# Mutating a minibinder against a bacterial DUF427 protein

The target is a bacterial DUF427 domain-containing protein.

Target sequence: MSKPRLQPGPDHPITITPTGGRVTVTAGGTVVADTANALTLQEASYPPVQYIPLADVDRSLLTRSDKQTYCPYKGDAGYYSLPGAADAVWEYTDPYDAVAGIRGHVAFYPDKVELRIADRTAAG

Starting binder sequence: GSEEEEEIEREFREFFEEFVGEDYEDYPPAILARLLLLFRLYRRGILSERQFVRLFYRVLRRYYRP

In silico complex, binder last:
């Protein structure tokens, strides 16, 4: 059976924009990632997701997983585990064109890490 | 249930494992029941393929999120 594919549109919008602030990910008190170059993916009415450049992740903490899942809008996702947190990190290594911007980025399950976004001071 | 219902459930399990990429038995029965209902509506022609895939993904996305 071929994998069904959908395009984002008015009934299911997906946007990717620079987060614009510092994003820090910790797990069990250990810094996993620290970046000023995160992307915010907003999908339909779902909570936004931070996508962090893999280059800004402490890769010594990542263990590759055999887990693979599929999103009809984004493509196949692969996973990494963190110490004490199985399959806590996902990556679309070959994202569909509509979300090509998340290539080379990873995201984290919010219940398996502590993610903090430092707020930019907005000028009035 | 019926022979038709058993065939649909087998087809659903095959679709689920291909679409999701994980073992059917790793998911809570309540989630699987919702997904199976959607698959039945698709197989009976009540939902189009696009409607089915969209709804199926929304159920998965709430429980299982990449």
């Amino acid at each position: 059976m071929s994998k069904p594919r959908l395009q984002p549109g008015p009934d299911h919008p997906i946007t990717i924009t620079p987060t614009g602030g510092r994003v820090t990910v910790t797990a069990g008190g250990t810094v996993v990632a620290d970046t000023a170059n995160a992307l915010t993916l907003q999908e339909a009415s779902y909570p936004p997701v931070q996508y962090i450049p893999l280059a800004d992740v402490d890769r010594s903490l990542l263990t590759r997983s055999d887990k693979q899942t599929y999103c009809p809008y984004k493509g196949d996702a692969g996973y990494y585990s963190l110490p004490g947190a199985a399959d806590a990190v996902w990556e679309y290594t070959d994202p569909y064109d509509a979300v090509a911007g998340i290539r080379g980025h990873v995201a984290f399950y919010p219940d398996k890490v502590e993610l903090r976004i430092a707020d930019r001071t907005a000028a009035g | 249930g019926s022979e038709e219902e058993e065939e649909i459930e087998r087809e659903f399990r095959e679709f689920f494992e291909e679409f999701v990429g994980e073992d059917y038995e790793d998911y809570p029965p309540a989630i699987l029941a919702r997904l199976l209902l959607l698959f039945r509506l698709y197989r009976r022609g009540i939902l189009s393929e696009r409607q089915f895939v969209r709804l199926f993904y929304r159920v998965l996305r709430r429980y299982y999120r990449p």

All structures and mutation outcomes here are computed predictions, not measurements.

## Design 1

Q: The binder's last residue, P66, lies in a tail loop against target W90. Does P66M leave predicted affinity intact?

A: Yes, it is about the same. Methionine rests on target C71 instead, and its backbone hydrogen-bonds to target K74, apparently an even trade. The starting binder remains the best design so far.

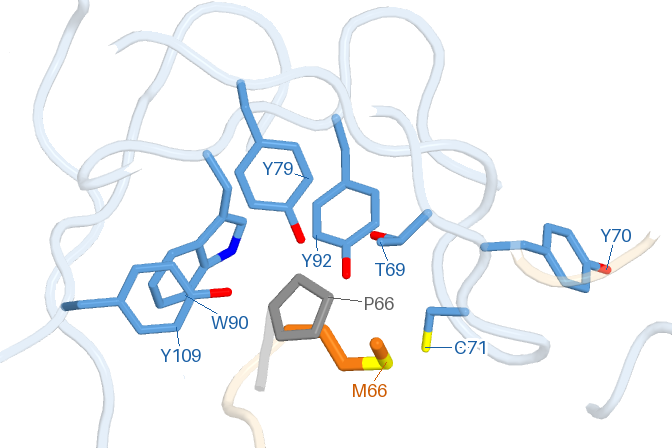
P66M near target C71 and W90, with the old side chain gray, the new one orange and target residues blue. The close-ups each come from a single predicted structure, whose polar contacts are dashed; the text counts only contacts that most of the models share.

## Design 2

Q: In binder helix 3, E49 grazes target P4, R54 forms a salt bridge with target D11, and R61 pairs with target E43 while touching target Y46. What is the verdict on E49N, R54K and R61Y?

A: Predicted to be detrimental, so none is kept. N49 still grazes target P4, and K54 retains the salt bridge. Y61 trades its old partners for target C71 and the target Y70 backbone, while binder Y57 loses its hydrogen bond to target E43. Leaving that acid without either partner may be the cost, though no mutation is isolated.

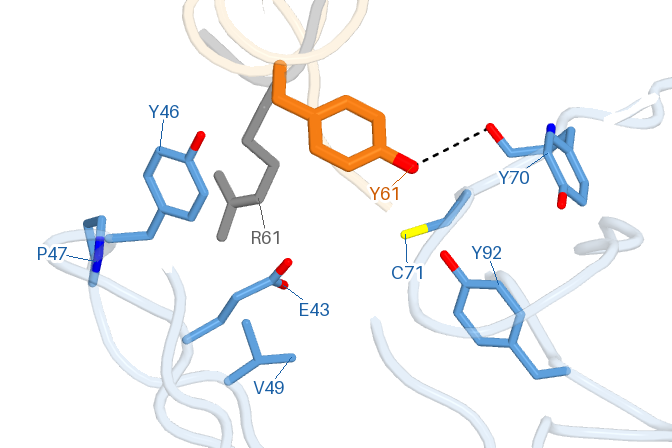
R61Y with target E43, Y46, Y70 and C71.

## Design 3

Q: Binder V20 in helix 1 brushes target Q68, T69 and Y70; loop residue E22 pairs with target K67; and V53 in helix 3 nestles against target P4, L6 and P72. Are V20L, E22S and V53D together predicted to be affinity-enhancing, affinity-reducing or affinity-neutral?

A: Strongly affinity-reducing in the prediction, and discarded. The binder cannot be placed reliably, so its new contacts are unknown. Burying aspartate in a nonpolar patch is a plausible cause, but the other mutations may contribute.

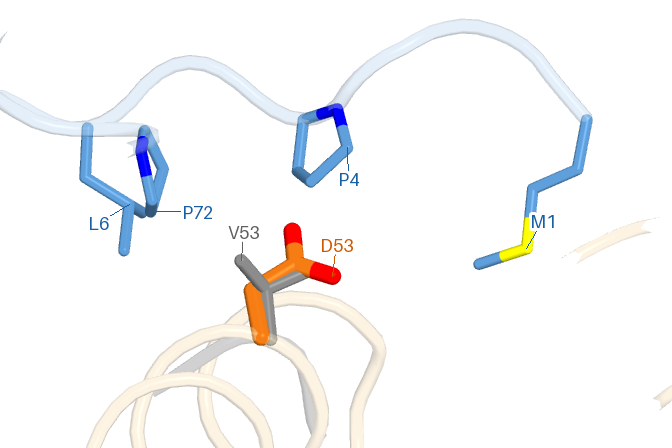
V53D with target P4, L6 and P72.

## Design 4

Q: Binder F19 in helix 1 touches target P4 and Y70. In the tail, the R65 backbone hydrogen-bonds to target Y109, and P66 meets target W90. Do F19M, R65I and P66Y leave predicted affinity intact?

A: No, predicted affinity actually increases, and all three are carried forward. M19 lies against target Y70, their backbones hydrogen-bonded. I65 keeps its backbone bond and covers target W90, Y109 and P110. Y66 contacts target T69, Y70 and C71, with hydrogen bonds to target Y70 and K74. Isoleucine probably suits its ring-lined patch better than charged arginine, though the credit belongs to the set.

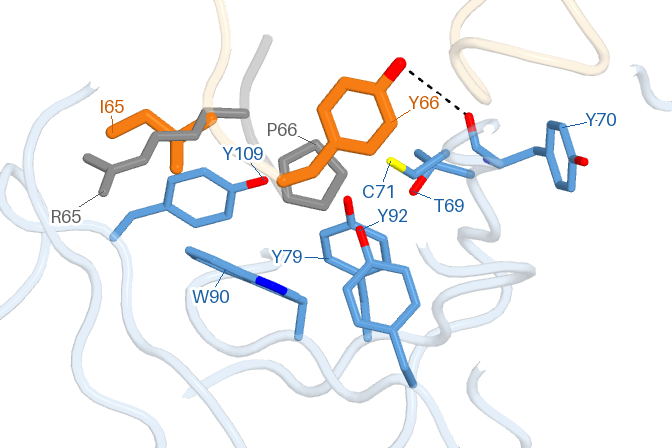
P66Y and R65I with target Y70, C71, W90 and Y109.

## Design 5

Q: Binder E18 in helix 1 touches target K3, I65 covers target W90, Y109 and P110, and Y66 lies along target T69 to C71. What is the verdict on E18Y, I65P and Y66H?

A: Detrimental, as modelled, so design 4 stands. Y18 still touches target K3, and H66 rests on target T69 and W90, but P65 retains only target Y109. Reduced tail packing may explain the decline.

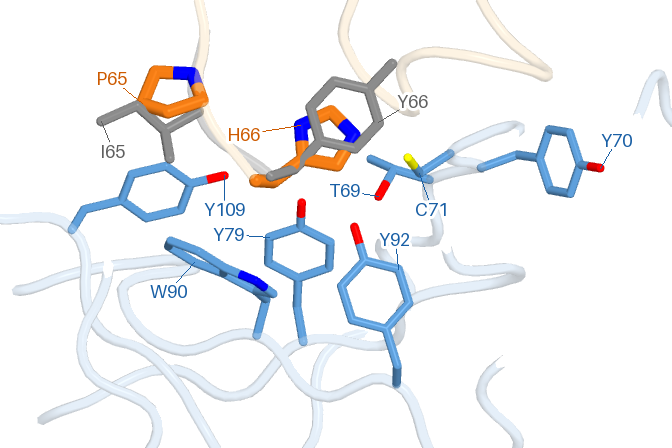
Y66H and I65P with target T69, W90 and Y109.

## Design 6

Q: Binder Y57 in helix 3 sits among target H12, E43, C71, P72 and Y73, hydrogen-bonding to target E43 and K74. Is Y57R expected to enhance, reduce or preserve affinity?

A: It reduces predicted affinity and is dropped. Arginine forms a salt bridge with target E43, but binder R61 loses its own. The ring's packing also disappears, and the new positive charge sits near target K74. Repulsion and lost packing probably outweigh the contacts gained elsewhere with target M1 and K3.

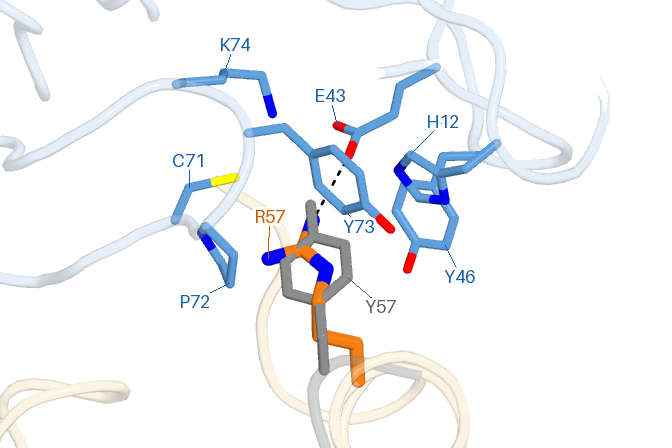
Y57R with target E43, P72, Y73 and K74.

## Design 7

Q: Binder Y57 occupies that same site, R58 skims target Y46, and R61 contacts target E43 and Y46. Do Y57S, R58K and R61I leave predicted affinity intact?

A: No, predicted affinity drops sharply, and design 4 remains the best design so far. No dependable bound arrangement emerges. Removing an aromatic ring and a salt-bridging arginine together may leave helix 3 poorly anchored.

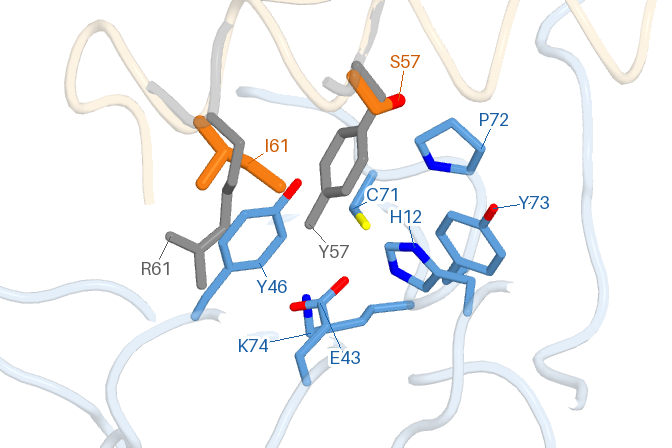
Y57S and R61I with target E43, Y46 and P72.

## Design 8

Q: Binder V20 in helix 1 makes only glancing contact with target K67, Q68 and T69. What is the verdict on V20L alone?

A: Predicted to be beneficial, and it is kept. Leucine merely brushes target Q68 and T69, and binder E22 loses its salt bridge with target K67, so the contacts do not explain the gain. The result does shift suspicion in design 3 toward the other mutations, especially V53D.

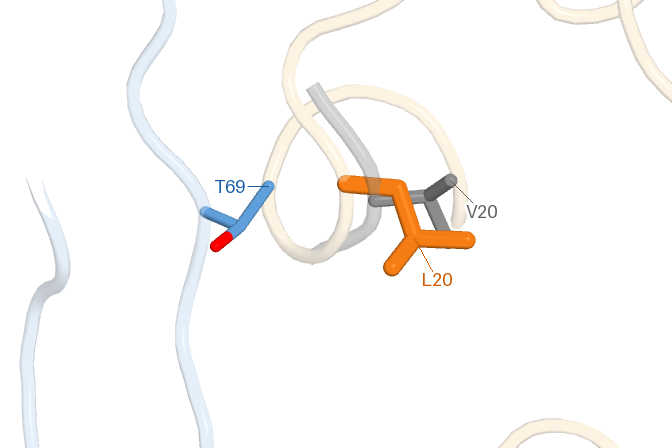
V20L beside target T69.

## Design 9

Q: Binder M19 touches target P4 and Y70, R54 pairs with target D11, and tail residue Y64 hydrogen-bonds to target K67, Y79 and Y109. How would you categorise the predicted effect of M19W, R54K and Y64D: affinity-enhancing, affinity-reducing or affinity-neutral?

A: Strongly affinity-reducing, as computed, so design 8 stands. W19 spreads onto target M1 and K3 but loses the backbone bond with target Y70. D64 pairs with target K67 and keeps target Y109, yet no longer reaches target Y79. K54 preserves its contacts, making the bulky tryptophan and short aspartate the likelier causes.

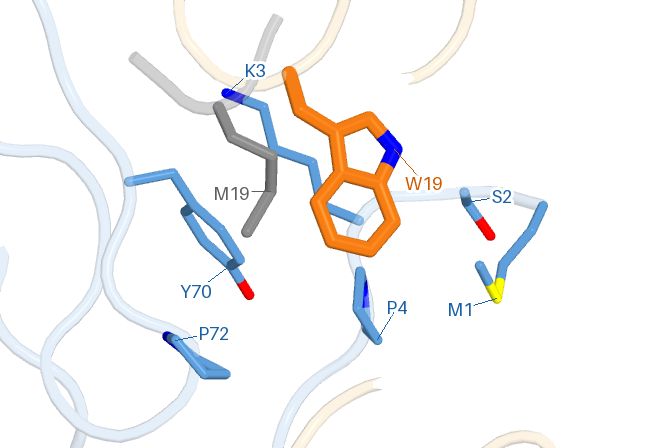
M19W with target M1, K3, P4 and Y70.

## Design 10

Q: Binder M19 meets target P4 and Y70, L20 skims target Q68 and T69, and Y66 now rests on target C71. Do the reversions M19F, L20V and Y66P leave predicted affinity intact?

A: No, predicted affinity drops, and they are discarded. F19 keeps the backbone bond with target Y70, and V20 stays peripheral. P66 returns to target W90, while binder I65 loses target W90, P110 and its bond to target Y109. Isoleucine's fit may therefore depend on its neighbor, although undoing V20L could also contribute.

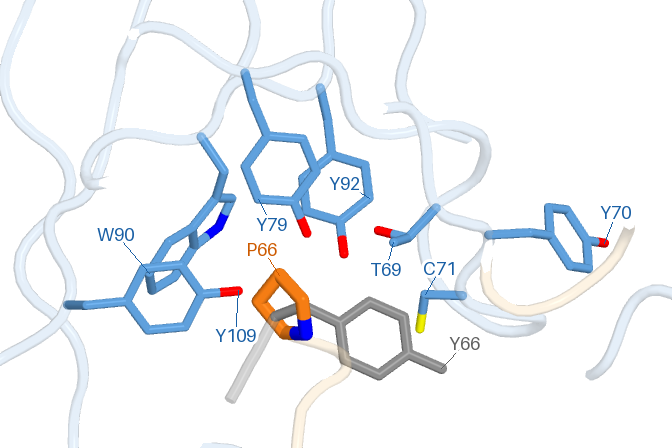
Y66P with target C71, W90 and Y92.

## Design 11

Q: Binder Y66 leans on target C71, and its backbone bonds to target K74. What is the verdict on Y66H alone?

A: Predicted to be highly detrimental, so tyrosine stays. Histidine keeps the backbone bond but loses contact with target C71, suggesting that its smaller, more polar ring fills the site poorly. That contact is probably not the whole story, since methionine makes it in design 1 without a gain.

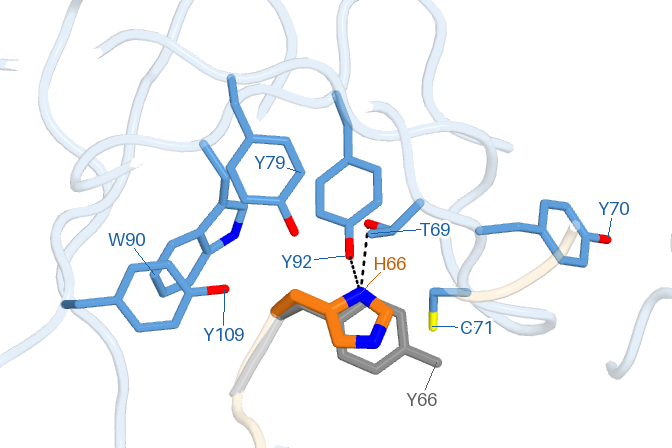
Y66H with target T69, Y70 and C71.

## Design 12

Q: Binder M19 touches target P4 and Y70, sharing a backbone hydrogen bond with the latter. Is M19V predicted to be affinity-enhancing, affinity-reducing or affinity-neutral?

A: Affinity-enhancing in the prediction, making this the best design so far. Valine keeps both interactions with target Y70 and gives up target P4, which binder F15 picks up. Binder E18 gains contact with target K3, and binder Y66 hydrogen-bonds to target Y46. A compact side chain may let the surrounding interface settle more snugly.

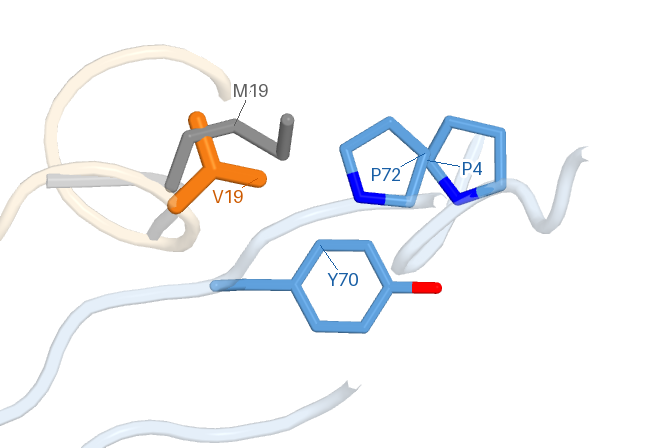
M19V with target P4, Y70 and P72.

## Design 13

Q: Binder Y57 now lies against target Y70 and P72 and hydrogen-bonds to the target Y70 backbone. Does Y57F leave predicted affinity intact?

A: No, predicted affinity drops steeply, and tyrosine is retained. Phenylalanine touches the same residues but lacks the hydroxyl needed for the bond. Binder Y66 also loses its bond to target Y46. Because the ring's packing survives, the hydroxyl appears to be crucial.

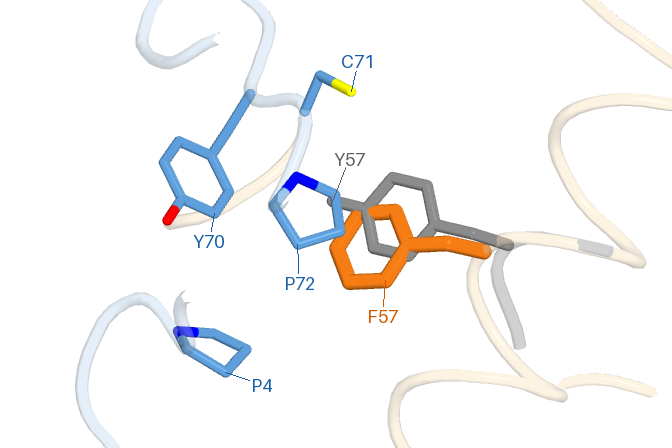
Y57F with target Y70, C71 and P72.

## Design 14

Q: Binder F52 in helix 3 touches target M1, Y64 hydrogen-bonds to target Y79 and Y109, and I65 covers target W90, Y109 and P110. What is the verdict on F52L, Y64G and I65V?

A: Detrimental, as modelled, so design 12 stands. L52 has no stable target contact, G64 offers only a backbone bond to target Y109, and V65 moves to target T69. The binder shifts, and its V19 loses hold of target Y70. Smaller side chains and a more flexible tail may together loosen the fit.

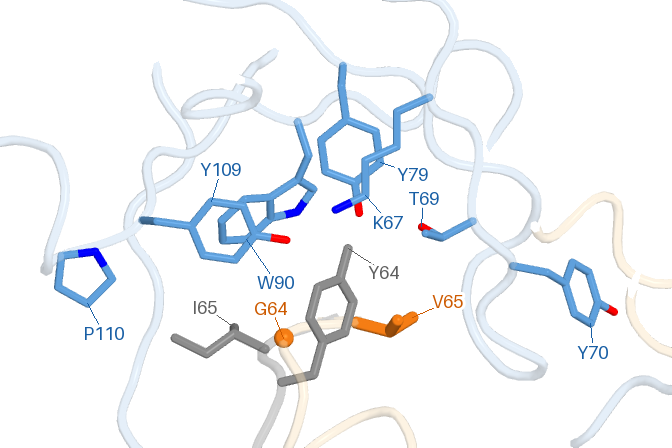
Y64G and I65V with target T69, Y79, W90 and Y109.

## Design 15

Q: Binder Y42 in helix 2 touches target M1, R61 leans on target Y46, and I65 sits on target W90, Y109 and P110. Are Y42P, R61L and I65T expected to enhance, reduce or preserve affinity?

A: They greatly reduce predicted affinity and are dropped. L61 still meets target Y46, but P42 makes no lasting contact. T65 keeps its backbone bond but packs against target W90 alone, and binder V19 leaves target Y70. Proline may disturb helix 2, and polar threonine may suit the patch poorly; these effects cannot be separated.

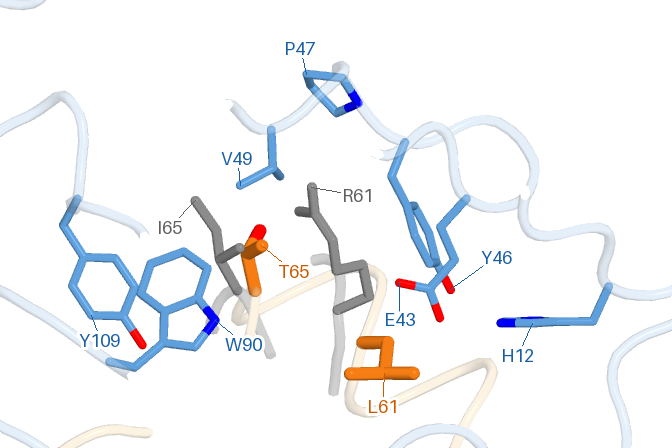
I65T and R61L with target Y46, W90 and Y109.

## Design 16

Q: Binder Y57 sets its ring against target Y70 and P72 and bonds to the target Y70 backbone. Does Y57S alone leave predicted affinity intact?

A: No, predicted affinity falls sharply, and the mutation is discarded. Serine touches only target P72, and binder V19 again loses target Y70. Serine has a hydroxyl but is probably too short to deliver it. Together with Y57F, this suggests that the site needs both ring and hydroxyl.

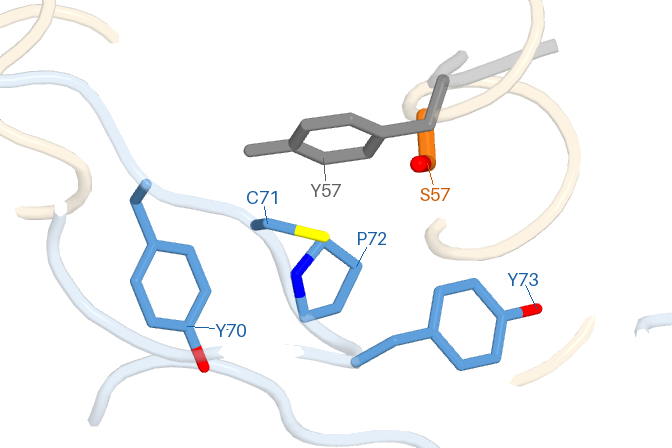
Y57S with target Y70, P72 and Y73.

## What this target wants

The best overall is design 12, predicted to bind far better than the start. It carries F19V, V20L, R65I and P66Y.

Final binder sequence: GSEEEEEIEREFREFFEEVLGEDYEDYPPAILARLLLLFRLYRRGILSERQFVRLFYRVLRRYYIY

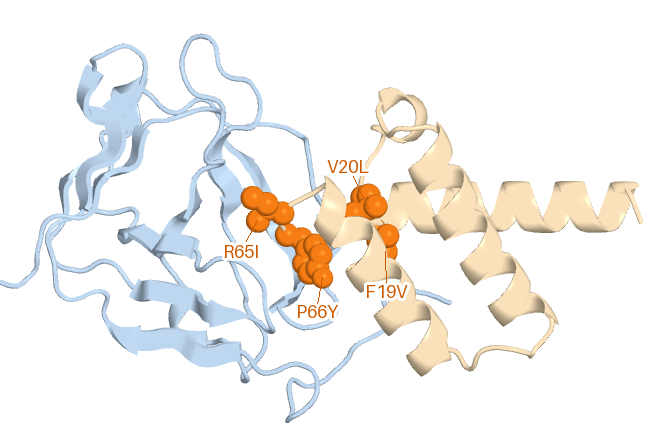
The final complex, with the target pale blue, the binder pale orange and side chains that differ from the start as orange spheres.

The predictions most clearly favor tyrosine at binder position 57, bonded to the target Y70 backbone, and tyrosine at 66, against target C71. In helix 1 they prefer compact valine at 19, beside target Y70, and leucine at 20, for unclear reasons.

Less certainly, because the evidence comes from combined mutations, they favor nonpolar V53 against target P4, L6 and P72, Y64 reaching target Y79, and I65 covering target W90, Y109 and P110. At binder position 54, arginine and lysine both pair with target D11, though lysine appears only in designs that fare worse.

The predictions argue against phenylalanine, serine or arginine at binder position 57 and histidine at 66. More tentatively, they discourage a charge at 53, tryptophan at 19, proline within helix 2 and smaller side chains at 64 and 65.